The starting design is a 121-residue nanobody (VHH) directed at the archaeal ribosome assembly factor SBDS, or possibly a single domain of it. Every structure and binding outcome described here is computed, and none comes from an experimental measurement.

Target sequence: MTSAEHQKMLNSLAITLESQGITITHIDIAEMPEYFDEKYRSLPKPKERDGQTPDLEGMKGALRHLGEVKTYIKDDPNINAQLKAFTGREMNGKDIPLHIAVPKELKKELEKKLYKLGLYEKCKKGSIRIWS

Starting nanobody: QVQLQESGGGLVQPGGSLRLSCAASGRTFRRYIGSWFRQAPGKEREFVAVAPWRGGSTFYADSVQGRFTVSRDDAKNTVYLQMNSLKPEDTAVYYCAILEIDSSGDLTYYWGQGTQVTVSA

Co-folded model of the target and the binder:
Amino acid sequence: MTSAEHQKMLNSLAITLESQGITITHIDIAEMPEYFDEKYRSLPKPKERDGQTPDLEGMKGALRHLGEVKTYIKDDPNINAQLKAFTGREMNGKDIPLHIAVPKELKKELEKKLYKLGLYEKCKKGSIRIWS
Amino acid sequence: QVQLQESGGGLVQPGGSLRLSCAASGRTFRRYIGSWFRQAPGKEREFVAVAPWRGGSTFYADSVQGRFTVSRDDAKNTVYLQMNSLKPEDTAVYYCAILEIDSSGDLTYYWGQGTQVTVSA
């Protein structure tokens, strides 16, 4: 289920990633294009990876980046599968970075989830970035 | 079938300028990102600049920010790199890359052959 909050955060994440030199190539705009900058509205939807589809994709130079917005953590039955699918991939021997946007009040909960999944070292080296 | 050809490289003194061109042939690209990379001897290829699709923001590596300008002319199927205030550390082979995205969302990279830029007194 896609909320207005989710979509507004996705637009904000896309703008943030562009400021980091990442060109957005795919973005999953639900039936709420009014929350997005016009430049994103014609982009294709992201591709499925290991049964999971990220909310956006981008490129920084020749390296793919993935983005995901989470507006809830505890009650998301699919989050473990998503995190595994999006963080287990490499391109040319380098981790494909995953960018996760969450509301500030959920940041600690997300960090605990990443720790329990054995992903905290990827966070420390920058292969997983949290935006809040 | 698709070929990218860089031109405009050469020898230039520090503080000088060059304009690189990257002409694409074989067909017209509808949706693409134009990029420039460079490789100095003994080093890995590094990102320089990106000219994304219409409406997207250009972006530059820190080392060239404020000195280089990327642009594109879709009518001529050409991507440009204007290089001003050149420094010896800009010496490298410069490569054009075009990343095309099709209607299914698949990405294809096309690379040029490279053009030498040498900045020396």

Residues are numbered sequentially along each chain, without an antibody numbering scheme. The nanobody sits against the target's T23 to H26 strand, a second strand carrying M59, and the neighbouring loops and helices. In CDR1, R31 hydrogen bonds to the backbone of target S42, and I33 rests on target T23. In CDR2, W53 covers target T25 and L43, while F59 lies over target Q20 and G21. Framework residue F37 meets target G61.

CDR3 supplies the rest. L99, L107 and Y109 gather around target M59, with L107 also reaching H26, and Y109 touching A62 and hydrogen bonding to the G61 backbone. I101 lies against target T25 and P44, the G105 backbone hydrogen bonds to target H26, and D106 forms a salt bridge with target K47.

Each mutant is compared with the parent sequence, meaning the best design up to that point.

## Mutant 1: G55D

With G55D in CDR2, predicted binding is essentially unchanged. The glycine only grazes target K39, and so does the aspartate. An acid near a lysine might suggest a salt bridge, but none forms. The neighbouring binder residue R54 does gain contact with K39, including a hydrogen bond to its backbone, without a clear benefit. The parent sequence keeps G55.

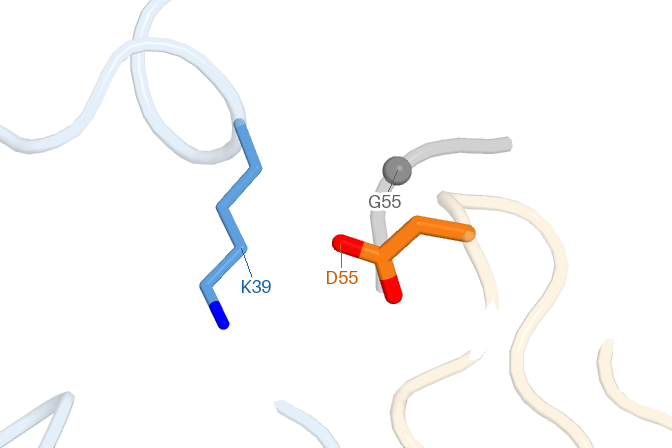
G55D near target K39, with the old side chain in gray, the new one in orange and the target in blue. Each close-up shows one of several predicted models, with close polar atoms joined by dashes; the text follows the consensus of the predictions, so the two can differ.

## Mutant 2: R31G

Replacing R31 in CDR1 with glycine reduces predicted binding. The arginine reaches into a target loop to hydrogen bond with the S42 backbone. Glycine has no side chain to do this and also makes a loop more flexible, so either effect could be responsible. The mutant has no reliably predicted pose, which leaves its contacts unknown. R31 stays.

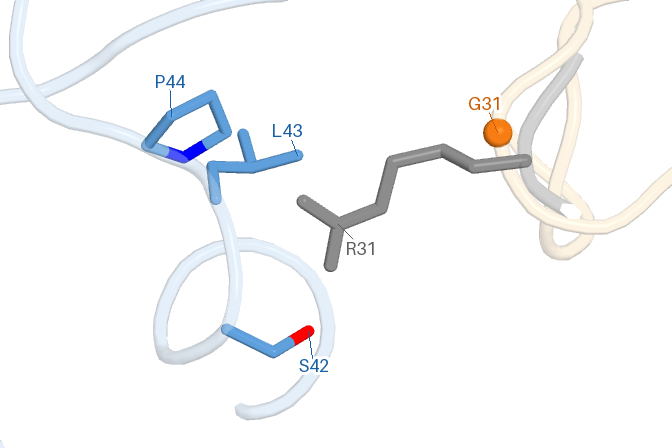
R31G beside target S42, L43 and P44.

## Mutant 3: G56Q

Predicted binding is greatly improved by G56Q in CDR2. The glycine makes only glancing contact with target K39, whereas the glutamine settles against E18, I24 and K39 and hydrogen bonds to the I24 backbone. It seems to fill unused space between two helices and a strand, where its neutral amide suits the exposed backbone and the charges of both signs nearby.

Other binder residues engage as well: F47 meets target G61, P52 meets T23, and the S57 backbone hydrogen bonds to E18. This mutant becomes the parent sequence.

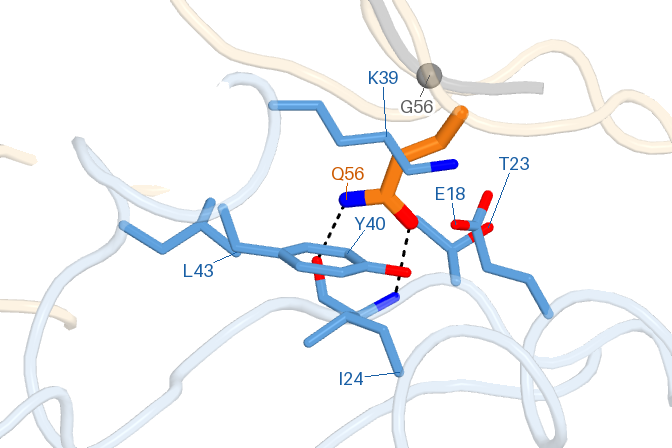
G56Q among target E18, T23, I24, K39, Y40 and L43.

## Mutant 4: L99D

L99D, near the start of CDR3, leaves predicted binding sharply reduced. The leucine lies against target M59, a good match between hydrophobic side chains. The aspartate mutant cannot be placed on the target with confidence. A likely reason is that it gives up this contact and brings a charge, which is costly to strip of water, to a nonpolar spot. L99 is retained.

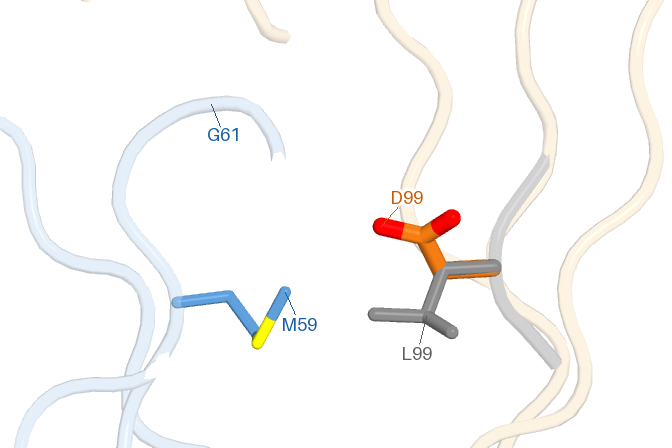
L99D near target M59 and G61, with the mutant laid onto the parent's pose.

## Mutant 5: L99P

Proline at the same position, L99P, also reduces predicted binding greatly, and again no dependable pose emerges. Proline is uncharged, so charge cannot be the whole explanation at this site. Both replacements lose leucine's reach toward target M59, and proline may additionally distort the base of CDR3 by restricting the backbone and removing its NH. The parent sequence stays as it is.

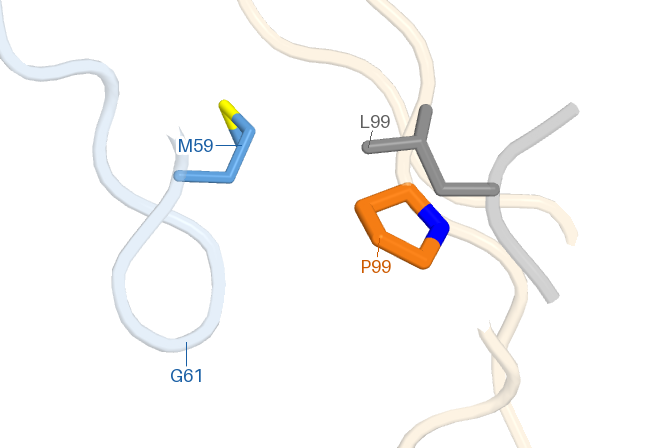
L99P overlaid on the parent's pose, next to target M59 and G61.

## Mutant 6: Y109W

Y109W in CDR3 improves predicted binding. In the current parent, the tyrosine contacts target M59 and hydrogen bonds to the G61 backbone. Tryptophan gives up that bond but lies across both M59 and A62. Covering this nonpolar patch with a broader ring appears to be worth more than the hydrogen bond. W109 is carried forward alongside Q56.

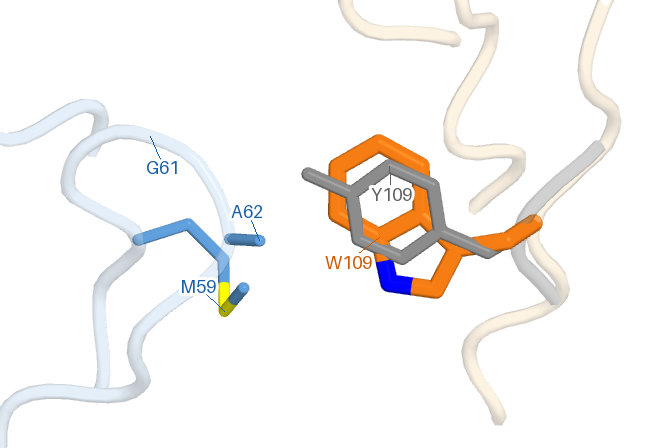
Y109W against target M59, G61 and A62.

## Mutant 7: G105R

Predicted binding is reduced when G105 in CDR3 becomes arginine. The glycine's backbone hydrogen bond to target H26 gives way to a backbone bond to K47. Binder D106 loses its salt bridge with K47, and binder F59 loses contact with target Q20, although S57 gains a hydrogen bond to E18.

Glycine may allow a loop shape that arginine disfavors, and a positive charge near K47 could also unsettle the salt bridge. G105 is kept.

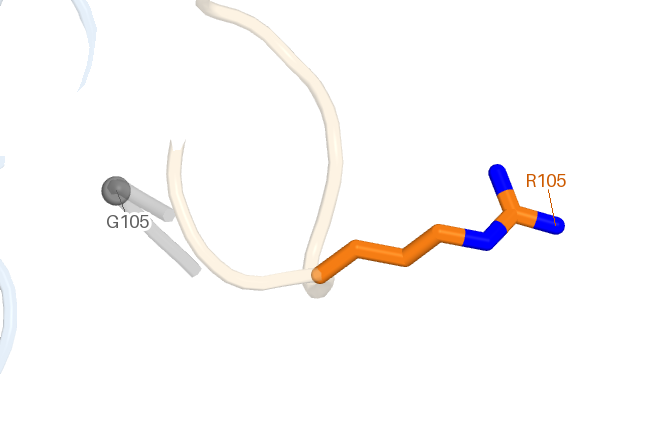
G105R with the old binder laid onto the new pose, and no target residue close enough to be drawn.

## Mutant 8: S104D and L107E

Together, the CDR3 replacements S104D and L107E leave predicted binding about the same. Position 104 hydrogen bonds to target K47 through its backbone, which aspartate does just as serine did. At 107, glutamate keeps leucine's contact with target H26 and adds a salt bridge with R64.

However, the glutamate also sits close to the like charge of target E57, and binder I101 loses contact with P44. These gains and losses may cancel. Neither replacement is adopted here.

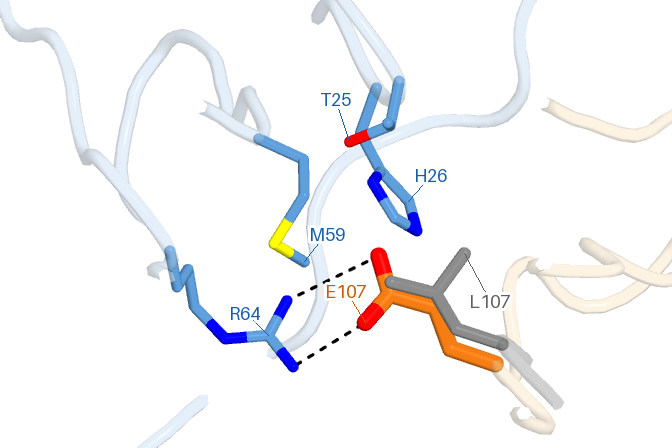
L107E among target T25, H26, M59 and R64.

## Mutant 9: F59I and W109I

Combining F59I in CDR2 with W109I in CDR3 reduces predicted binding. Binder F59 spans target Q20 and G21, but isoleucine reaches only G21. At 109, isoleucine merely brushes target M59 and M91, where tryptophan covered M59 and A62. Binder L107 also shifts from target H26 to M59.

Both replacements are still hydrophobic, which suggests that the size and flat shape of the rings matter, though the loss cannot be assigned to either one. Both aromatics remain in the parent sequence.

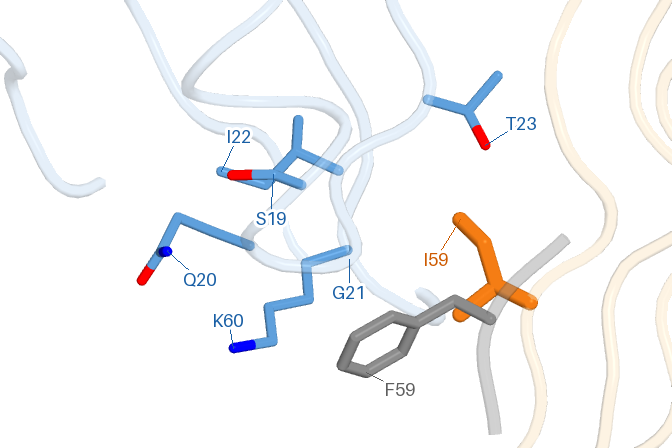
F59I beside target S19, Q20, G21, I22, T23 and K60.

## Mutant 10: Q56G

The reversion Q56G causes a large reduction in predicted binding. The glutamine's close fit with target E18, I24 and K39 shrinks to faint contact with E18 and K39. Its hydrogen bond to the I24 backbone disappears, as does the bond from the binder's S57 backbone to E18. This mirrors mutant 3 and shows that Q56 still matters with W109 present, so it stays.

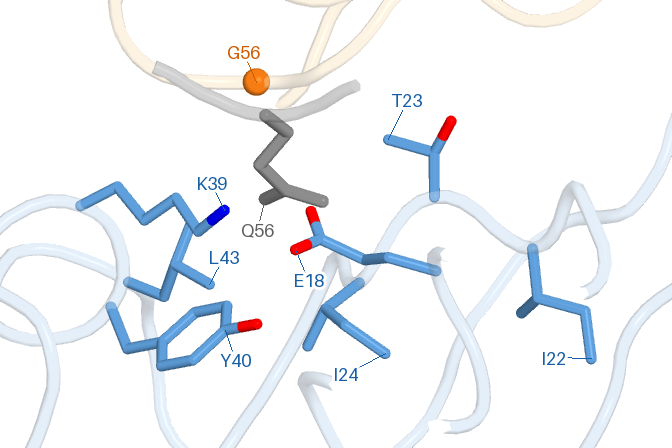
Q56G with target E18, I24, K39 and their neighbours.

## Mutant 11: R31Y and F59L

For R31Y in CDR1 paired with F59L in CDR2, predicted binding is reduced. Tyrosine only skims target S42 and lacks the arginine's hydrogen bond to its backbone. Leucine at 59, like isoleucine earlier, keeps target G21 but loses Q20. Binder P52 also comes away from target T23.

Either replacement could account for the result, as each gives up a contact made by the original residue. Neither is carried forward.

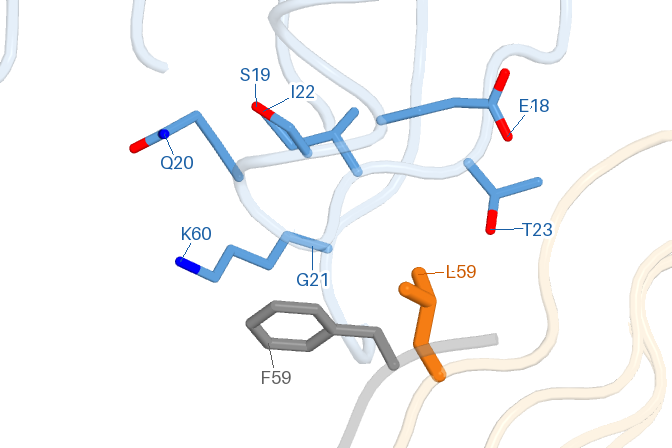
F59L near target Q20, G21 and the surrounding residues.

## Mutant 12: W109A

Trimming the CDR3 tryptophan with W109A reduces predicted binding. Alanine makes no lasting contact with the target, in place of the ring's coverage of M59 and A62. Binder L107 gains contact with target M59, but framework residues F37 and F47 lose theirs with A62 and G61, respectively. The tryptophan therefore seems to help seat the adjoining framework as well as making its own contacts. W109 is retained.

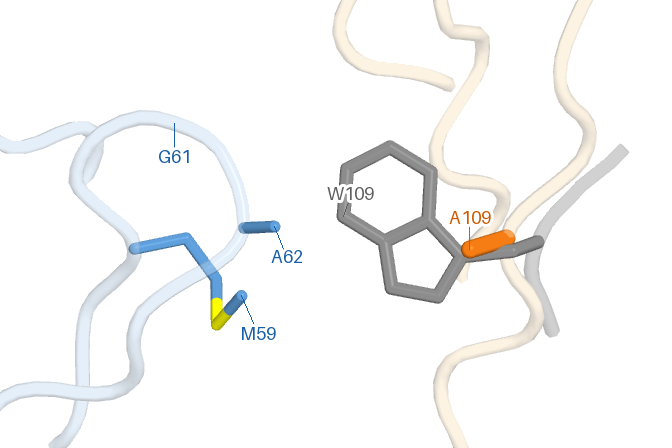
W109A facing target M59, G61 and A62.

## Mutant 13: Q56D and I101G

Predicted binding is heavily reduced with Q56D in CDR2 and I101G in CDR3, and the mutant's position on the target is uncertain. Aspartate is shorter than glutamine, lacks its hydrogen-donating amide for the target's I24 backbone, and would bring a negative charge near E18. Glycine removes the side chain that lay against target T25 and P44. Both are plausible causes, and this mutant cannot separate them. The parent sequence keeps Q56 and I101.

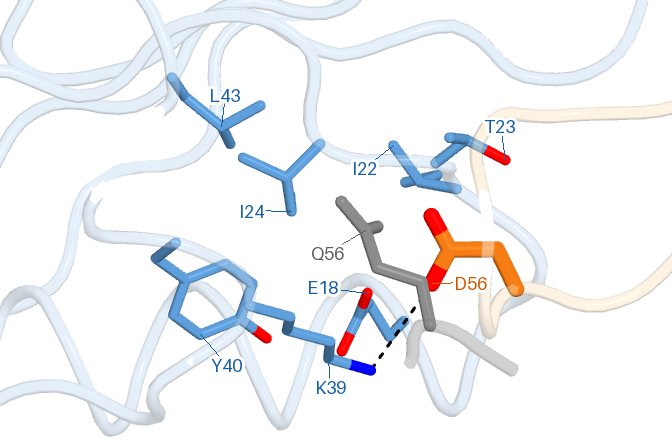
Q56D amid target E18, I24, K39 and nearby residues.

## Mutant 14: W53P and L107E

W53P in CDR2 together with L107E in CDR3 improves predicted binding. The tryptophan's contact with target L43 is lost, and proline only lightly touches T23, but binder R31 now lies against L43. E107 keeps the contact with target H26 and forms the salt bridge to R64, this time without a close approach to E57.

Proline may stiffen CDR2 or make room for R31, while glutamate suits the nearby positive charge. L107E brought no net gain with S104D, and W53P is not tried alone, so the credit belongs to the pair. Both enter the parent sequence.

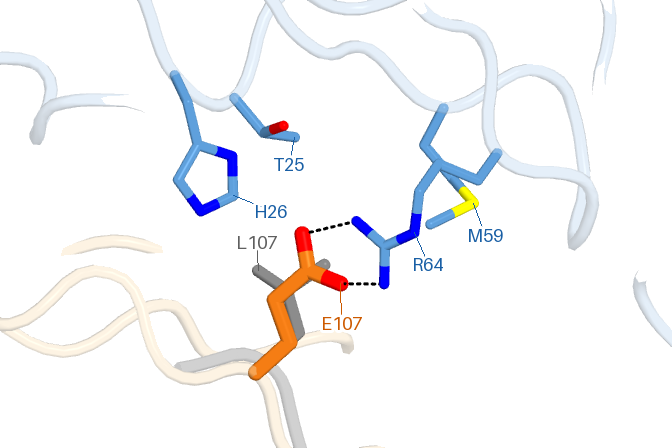
L107E next to target T25, H26, M59 and R64.

## Mutant 15: S104D

On its own, S104D makes no clear difference to predicted binding. Serine and aspartate form the same backbone hydrogen bond to target K47, and the added charge finds no salt bridge. This fits a CDR3 position that contributes mainly through its backbone. S104 stays.

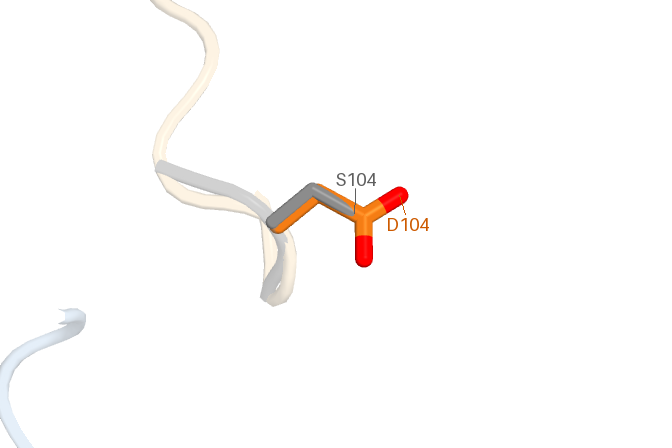
S104D, with no target residue near enough to be drawn.

## Mutant 16: L99D

Repeating L99D in the updated parent again reduces predicted binding greatly. As before, the leucine that rests on target M59 is gone, and no trustworthy pose is obtained. The replacements adopted since mutant 4 do not make up for it, so L99 is kept.

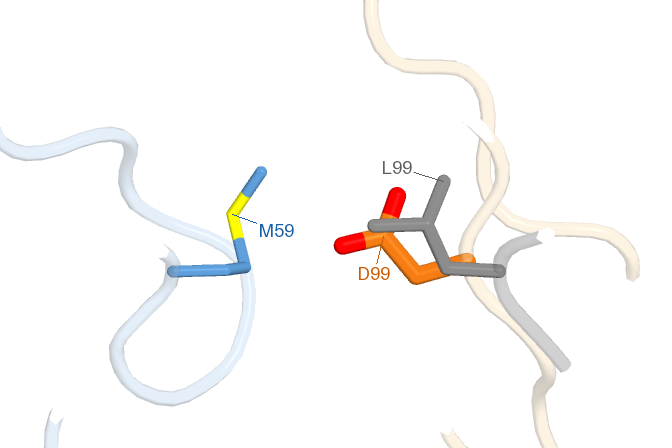
L99D beside target M59, with the mutant laid onto the parent's pose.

## The resulting design

The best design is mutant 14, which carries W53P, G56Q, L107E and Y109W. Its predicted binding is greatly improved over the start, and its interface is modelled with confidence.

Final nanobody: QVQLQESGGGLVQPGGSLRLSCAASGRTFRRYIGSWFRQAPGKEREFVAVAPPRGQSTFYADSVQGRFTVSRDDAKNTVYLQMNSLKPEDTAVYYCAILEIDSSGDETWYWGQGTQVTVSA

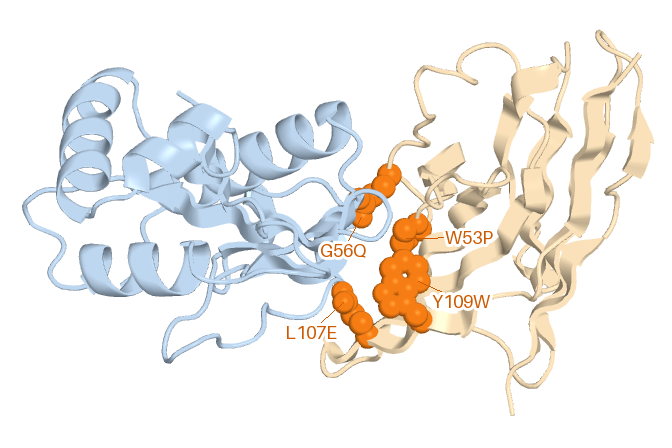
The whole final complex, with the target in pale blue, the binder in pale orange and the side chains that differ from the start as orange spheres.

## What this target wants from a binder

The predictions favor hydrophobic coverage of the target's M59 to A62 patch, with leucine at binder position 99 and a broad aromatic, tryptophan, at 109, supported by framework F37 and F47. They also strongly favor glutamine at 56, a neutral polar side chain long enough to fit between target E18 and K39 and hydrogen bond to the I24 backbone.

Around these positions, the predictions favor R31 reaching target S42, and G105 in a loop that lets D106 pair with target K47. Proline at 53 and glutamate at 107, facing target R64, are favored as a pair. F59 over target Q20 and G21, and I101 against T25 and P44, look worth keeping, though each is replaced only in combination.

The clearest things to avoid are aspartate or proline at 99, glycine at 56 or 31, a small side chain at 109, and arginine at 105. Aspartate at 55 or 104 is tolerated but brings no predicted gain: a lysine nearby on the target does not guarantee a salt bridge.